# Shaping a minibinder for a DUF3572 protein

The target is a DUF3572 domain-containing protein, and the sequence used here may be just one domain of it. Its binding site lies on helices and mixes nonpolar side chains with polar and charged ones.

Target sequence: MQQETAETIALQALGWLAAQDELLPVFLGATGASEQDVRMRATEPEFLGAVLDFLMMDDAWVVGFCDAQGLKYETPMMARAALPGGAQMSWT

The starting minibinder, 93 residues long: SLKERIIQRVLEEILELAKREVKEYKESGGEISSEEFAEELADEIVEILEENPEVLEDLRFLEYVVKIIQLLKEGGVSDRAIAKLMKRVLRPQ

Predicted structure:
Amino acid sequence: MQQETAETIALQALGWLAAQDELLPVFLGATGASEQDVRMRATEPEFLGAVLDFLMMDDAWVVGFCDAQGLKYETPMMARAALPGGAQMSWT
Amino acid sequence: SLKERIIQRVLEEILELAKREVKEYKESGGEISSEEFAEELADEIVEILEENPEVLEDLRFLEYVVKIIQLLKEGGVSDRAIAKLMKRVLRPQ
């Protein structure tokens, strides 16, 4: 997957999370970001990677996002691998 | 609230602009490239955002960005051009 495609997918995930009233505060707390920070950092590949990391913490969130956007369920993981720090959740 | 309605109206204006421009792009038969189209659309959206900066601070804007991405994909705009447009729209200088 090209990085530009992965950035677009992660941005879609961010928009989906922002629409989930109960998930947005959890995401902000986990990243230490304010709502303004989220908007300003929405094009940063490292931040977009963190969005996908958060989404993938719960299978129900992945299913909900992918169903809403018409994506295959493996898509968030493939997008994460194409963004900076894709192996960071691993053991390096 | 009046503030929410103003932001909502600006967001709808941006979405309707994108719908109109994508339709014209499709009807042009490839007269300009995806990159040229995306740059022109970005110019128009940025102008609206400069006149209404409070929209950029509202996370509902991200929901509309997702709608715009879908329109562009359905209109045949390349992923590369979409990404460049979004970087301009979300980080106006």

The binder faces the site mainly with its fourth and fifth helices, which meet the target stretches from E4 to L24 and from E35 to T43. All structures and binding effects described here are computed predictions, and experiments might show something different. Each step makes one swap in the best design so far and is compared with that design.

## The central helices and their flank

Step 1. Binder I69, on the fourth helix, rests against target T8, L11 and Q12. What happens with the larger, aromatic side chain of I69Y?

Result: The swap is predicted to be very damaging, and isoleucine stays. The variant cannot be placed on the target with confidence, so its contacts are unknown. The ring may simply be too large for this spot.

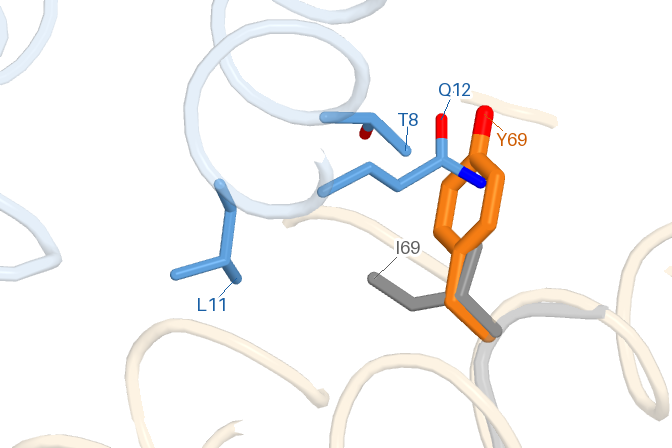
I69Y laid onto the earlier design's pose near target T8, L11 and Q12, with the old side chain gray, the new one orange and target residues blue. Only one of the repeated predictions is pictured each time, with dashes for its possible hydrogen bonds; only those that persist from model to model count as bonds in the text.

Step 2. On the fifth helix, binder A83 touches target E4. How does A83L fare?

Result: The modelled interaction gets much stronger, and A83L is carried forward. Leucine reaches target E7 and T8 as well as E4, probably covering the carbon portions of these polar side chains. Binder K73 and D79 also gain hydrogen bonds to target T8, although the fourth helix gives up some packing.

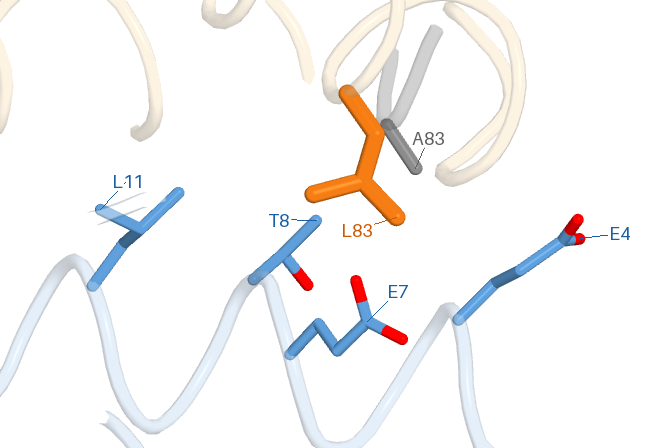
A83L beside target E4, E7, T8 and L11.

Step 3. Binder L56, on the third helix, lies against target R39. Does the more flexible side chain of L56M matter?

Result: Predicted binding is about the same, so leucine remains. Methionine keeps both the packing and the backbone hydrogen bond to target R39, a bond that needs no particular side chain.

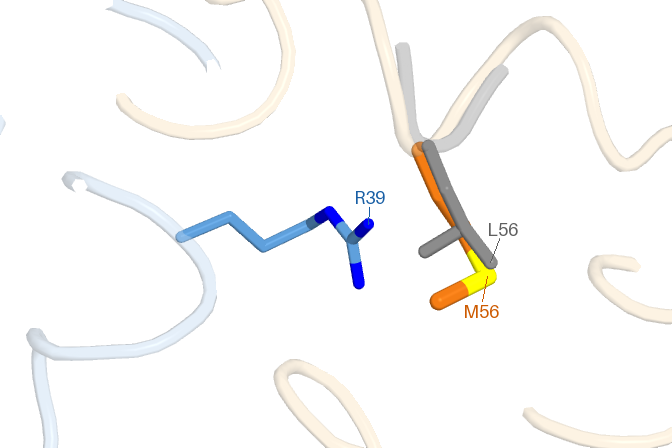
L56M next to target R39.

Step 4. Binder D79, on the fifth helix, sits against target E4, T5 and T8. What does the nonpolar replacement D79L do?

Result: This variant is expected to be a far weaker binder and is dropped. It has no reliable modelled position on the target. Aspartate forms hydrogen bonds with both threonines, which a leucine side chain cannot do, and that is a likely cause.

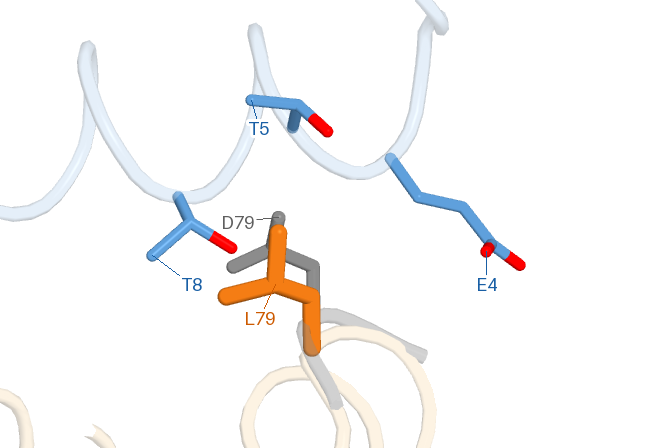
D79L with target E4, T5 and T8.

Step 5. Binder I69 now touches target L11 and Q12. How does I69H, with a polar ring smaller than tyrosine's, compare?

Result: It is predicted to bind much worse, and isoleucine is retained. Histidine touches target T8 and Q12 but leaves L11, and binder K73 loses its hydrogen bond to target T8. Binder D79 also loses packing, which suggests that the disturbance spreads to the neighbouring helix.

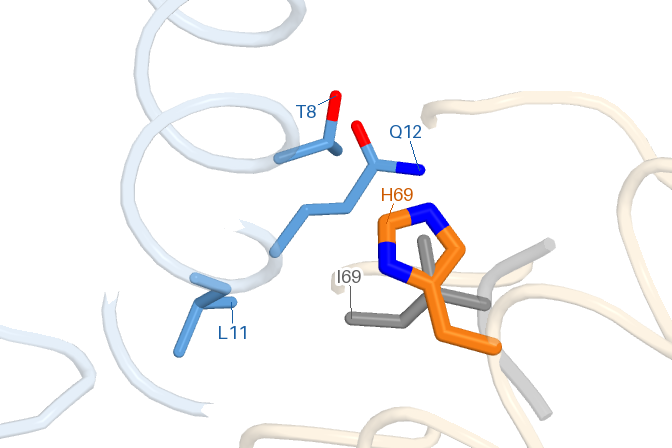
I69H among target T8, L11 and Q12.

Step 6. Early in the fourth helix, binder L59 meets target L24 and E35. What comes of adding a positive charge with L59K?

Result: The swap is predicted to be tolerated, with no clear gain, and is not kept. Lysine finds no lasting partner despite the nearby glutamate, while binder F61 picks up contact with target R39. Leucine's packing here seems dispensable.

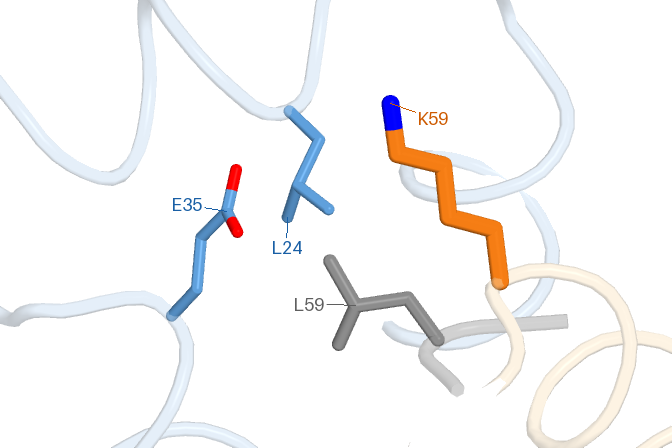
L59K near target L24 and E35.

Step 7. Serine is polar like aspartate, but shorter and uncharged. What is the effect of D79S on the binder?

Result: D79S is predicted to weaken binding greatly, so aspartate stays. Serine touches only target E4, without the hydrogen bonds to T5 and T8. Target T8 also loses its contacts with binder K73, I82 and L83. Together with D79L, this suggests that the position needs both reach and hydrogen-bond acceptors.

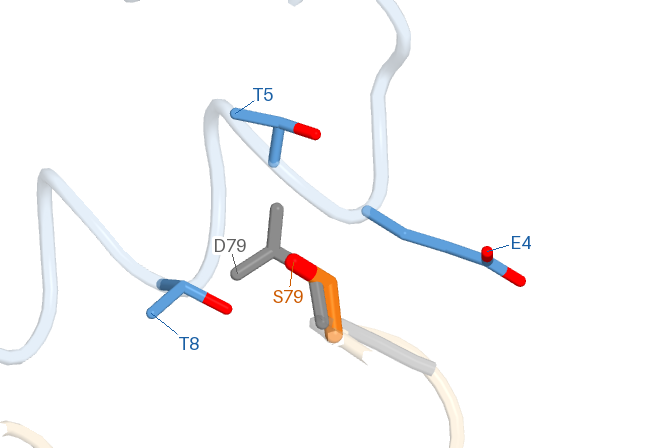
D79S facing target E4, T5 and T8.

Step 8. Arginine spreads its charge over a broader group than lysine does. How does the binder respond to L59R?

Result: The modelled interaction is essentially unchanged, and leucine is left in place. Arginine forms salt bridges with target D21 and E35 while still touching L24. Such bridges may only repay the cost of taking charged groups out of water.

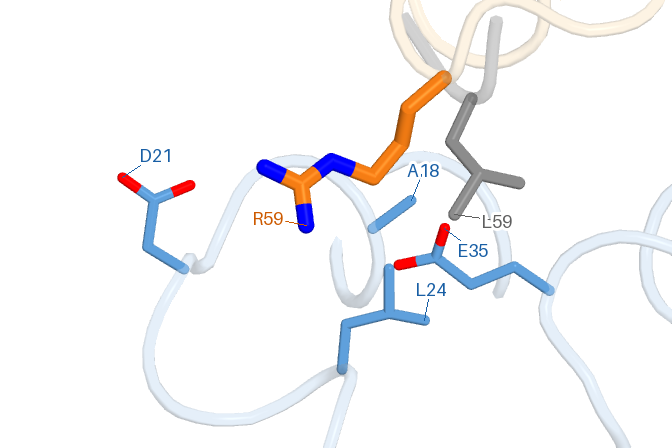
L59R with target A18, D21, L24 and E35.

Step 9. Binder E57, on the third helix, only grazes target R39. What follows from shortening it with E57D?

Result: The swap is predicted to be neutral and is not adopted. Aspartate keeps the negative charge and is just as marginal a neighbour of target R39, so little changes at the interface.

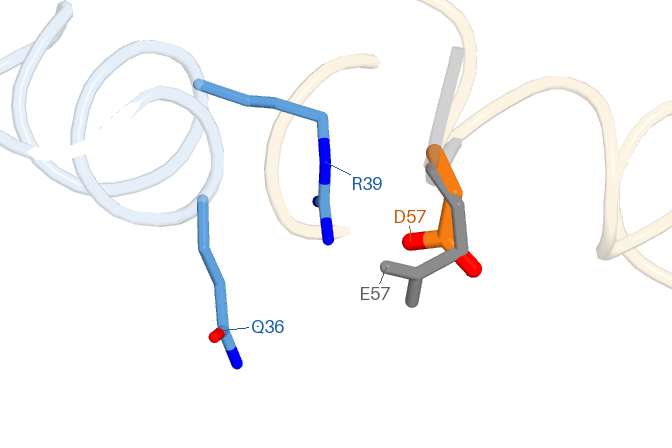
E57D near target Q36 and R39.

Step 10. Binder L83 lies beside the acidic target residues E4 and E7. What does L83R do there?

Result: The modelled interaction gets much weaker, and leucine stays. Arginine makes salt bridges to both glutamates but loses contact with target T8, as do the hydrogen bonds from binder K73 and D79. In this design, the charge pairs apparently cannot make up for the disruption around that threonine.

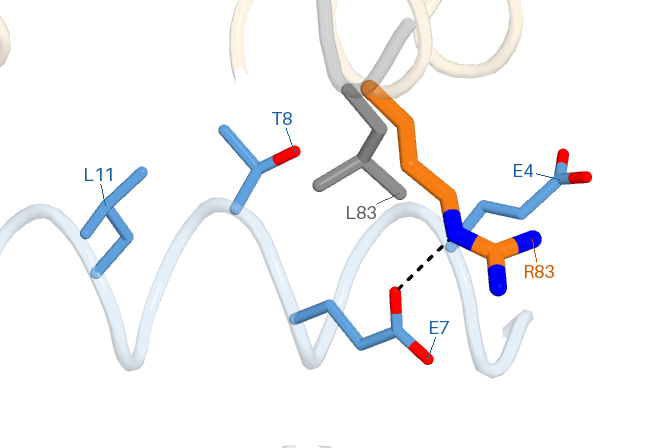
L83R beside target E4, E7, T8 and L11.

## The binder's tail and the target's threonines

Step 11. Binder P92, in the loop after the fifth helix, makes only glancing contact with target R39. How does P92A turn out?

Result: P92A is predicted to be advantageous and joins the best design so far. Alanine makes a backbone hydrogen bond to target R39, plausibly because removing the proline ring frees the backbone and gives it an amide hydrogen. Binder F61 also settles against target R39, while binder L90 gains packing and R91 a hydrogen bond at target T43.

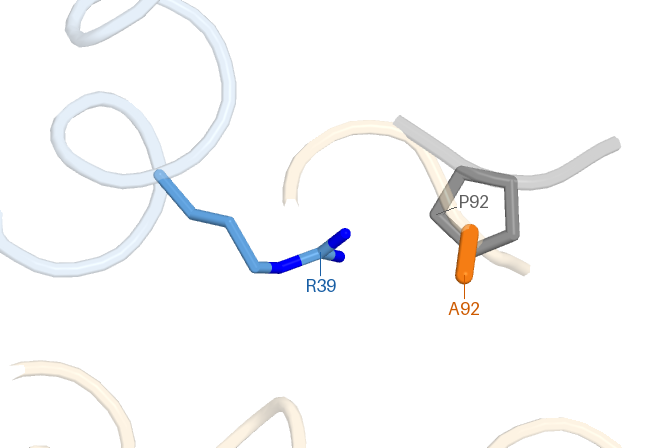
P92A next to target R39.

Step 12. Binder R91 lies along target M40 and T43 and hydrogen-bonds to the latter. What happens when R91A trims it back?

Result: The variant is predicted to bind worse, so arginine is kept. Alanine loses those contacts and merely brushes target R39, and the packing just gained by binder F61 and L90 disappears. The long side chain probably helps seat the end of the helix.

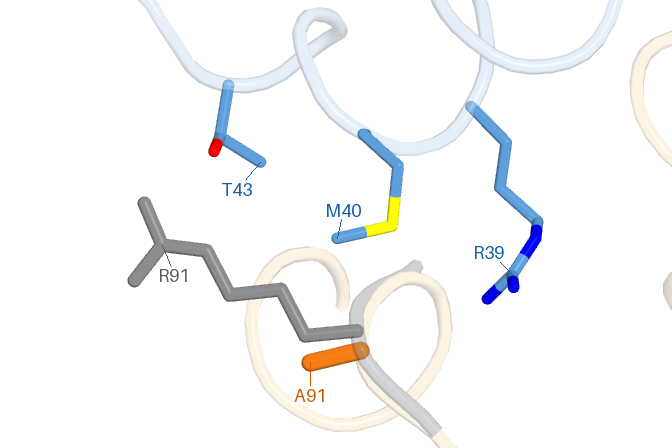
R91A with target R39, M40 and T43.

Step 13. From the fourth helix, binder K73 donates a hydrogen bond to target T8. Threonine is also a donor, so how does K73T fare?

Result: A much weaker binder is expected, and the swap is discarded. Threonine makes no stable contact with the target, presumably because it is too short. Binder D79 and I82 also stop packing against target T8.

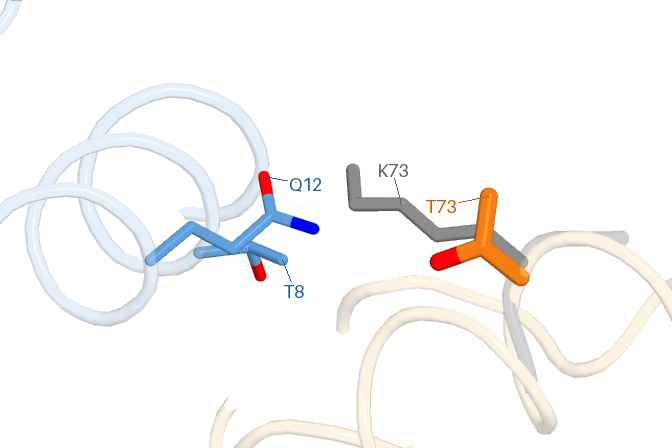
K73T near target T8 and Q12.

Step 14. Binder L90 leans on target R39 and T43, with a backbone hydrogen bond to R39. What does the polar swap L90Q change?

Result: It is predicted to be tolerated without real benefit, and leucine remains. Glutamine hydrogen-bonds to target T43 and to the backbone of R39 and M40, but binder L56, F61 and R91 each lose some packing nearby. The gains and losses may cancel.

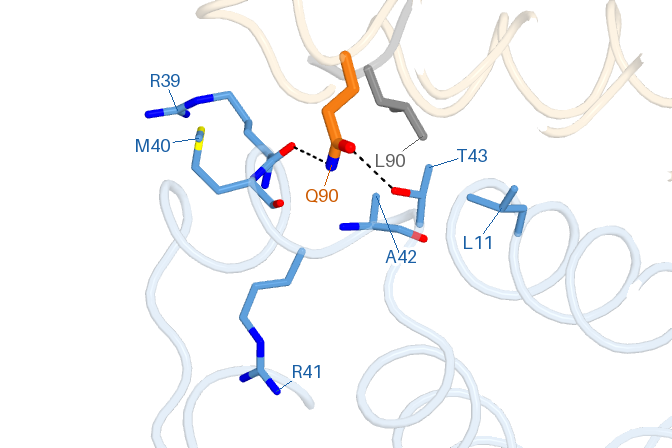
L90Q among target L11, R39, M40, R41, A42 and T43.

## Along the fourth helix and across to the fifth

Step 15. Binder V66 sits over target Q12 and G15. What happens when V66K puts a long, charged side chain there?

Result: V66K is predicted to strengthen binding greatly and is carried forward. Lysine keeps valine's contacts, extends to target W16 and Q69, and hydrogen-bonds to that glutamine. A backbone hydrogen bond to target Q12 appears too, and binder Q70 bonds to target Q12 and Q69. Lysine likely suits the spot because its carbon chain can lie across the glycine and tryptophan while its tip reaches a polar partner.

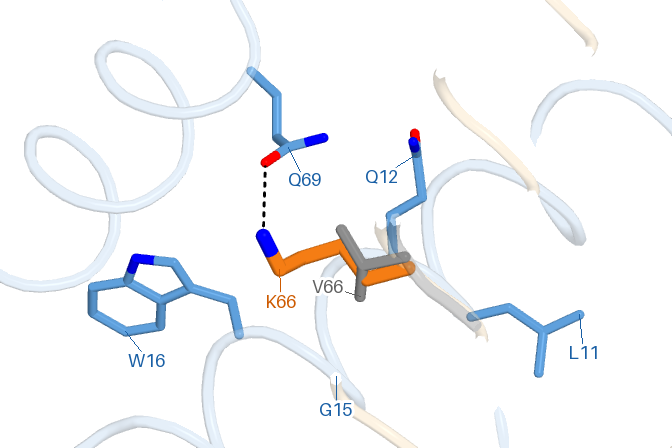
V66K with target L11, Q12, G15, W16 and Q69.

Step 16. Back at binder position 59, how does the aromatic ring of L59F compare with leucine?

Result: Predicted binding hardly moves, and the swap is not taken up. Phenylalanine touches the same target residues, L24 and E35, while binder E63 loses contact with target A18. This position appears to accept quite different side chains.

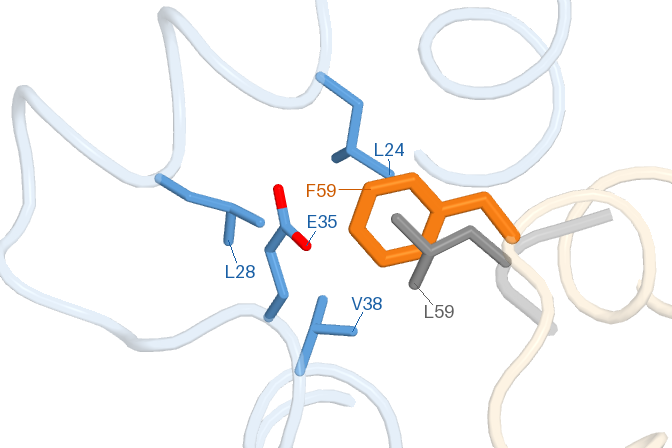
L59F beside target L24, L28, E35 and V38.

Step 17. Asparagine is close to isoleucine in size, but polar. What does I69N do to the binder?

Result: The modelled interaction gets weaker, so isoleucine stays. Asparagine hydrogen-bonds to the backbone of target T8 and still touches Q12, but loses L11. Binder K66 and D79 lose their hydrogen bonds to target Q12 and T8, respectively. With tyrosine and histidine, this points to a preference for a compact, nonpolar side chain.

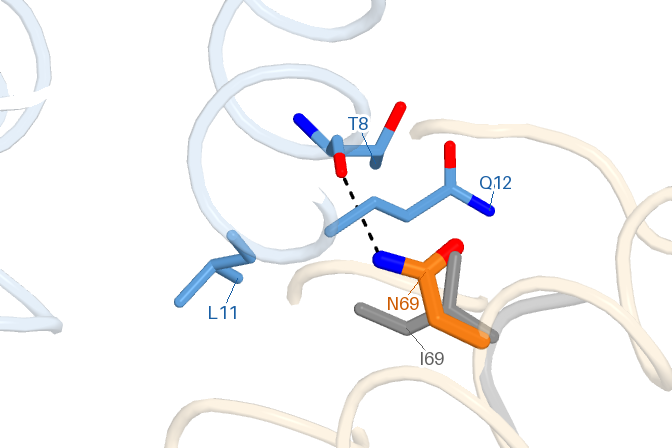
I69N among target T8, L11 and Q12.

Step 18. The binder now carries P92A and V66K as well. How does L83R fare in this setting?

Result: This time it is predicted to be tolerated, binding about as well as leucine, which is retained. Arginine gives up target E4 and T8 for a salt bridge to E7 and hydrogen bonds to the backbone of A42 and T43. Binder R91 loses its bond to target T43, but binder K73 and D79 keep theirs to target T8, which may explain the difference from step 10.

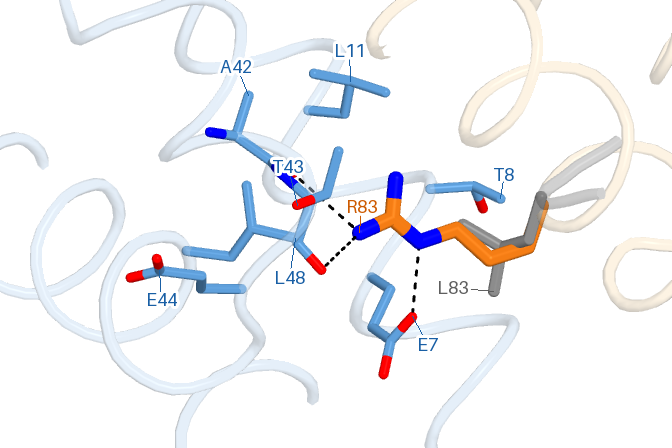
L83R with target E7, T8, L11, A42, T43, E44 and L48.

## The whole interface

The best design overall combines A83L, P92A and V66K. It is predicted to bind far better than the start, and its interface is modelled with confidence.

Final sequence: SLKERIIQRVLEEILELAKREVKEYKESGGEISSEEFAEELADEIVEILEENPEVLEDLRFLEYVKKIIQLLKEGGVSDRAILKLMKRVLRAQ

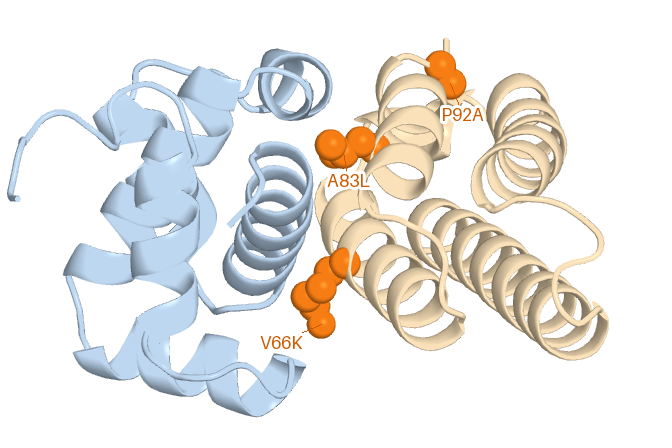
The final complex, with the target pale blue, the binder pale orange and the side chains changed by V66K, A83L and P92A as orange spheres.

The predictions favor a binder that surrounds target T8. That means aspartate at binder position 79 to bond with target T5 and T8, lysine at binder position 73 to reach over from the neighbouring helix, and leucine at binder position 83 to cover target E4, E7 and T8. Shortening binder K73 or D79, or making D79 nonpolar, is strongly disfavored. Arginine at binder position 83 depends on context and at best matches leucine.

Along the binder's fourth helix, the predictions favor isoleucine at position 69, against target L11 and Q12, over rings or a polar amide. At binder position 66 they prefer lysine, long enough to reach target W16 and Q69. At the tail, they favor binder R91 against target M40 and T43, followed by alanine in place of proline to allow a backbone bond to target R39.

Binder positions 56, 57, 59 and 90 accept the swaps tried, but extra salt bridges at 59 or hydrogen bonds at 90 bring no predicted gain. The main thing to avoid is adding a polar contact at the expense of the network around target T8 or the packing against target L11.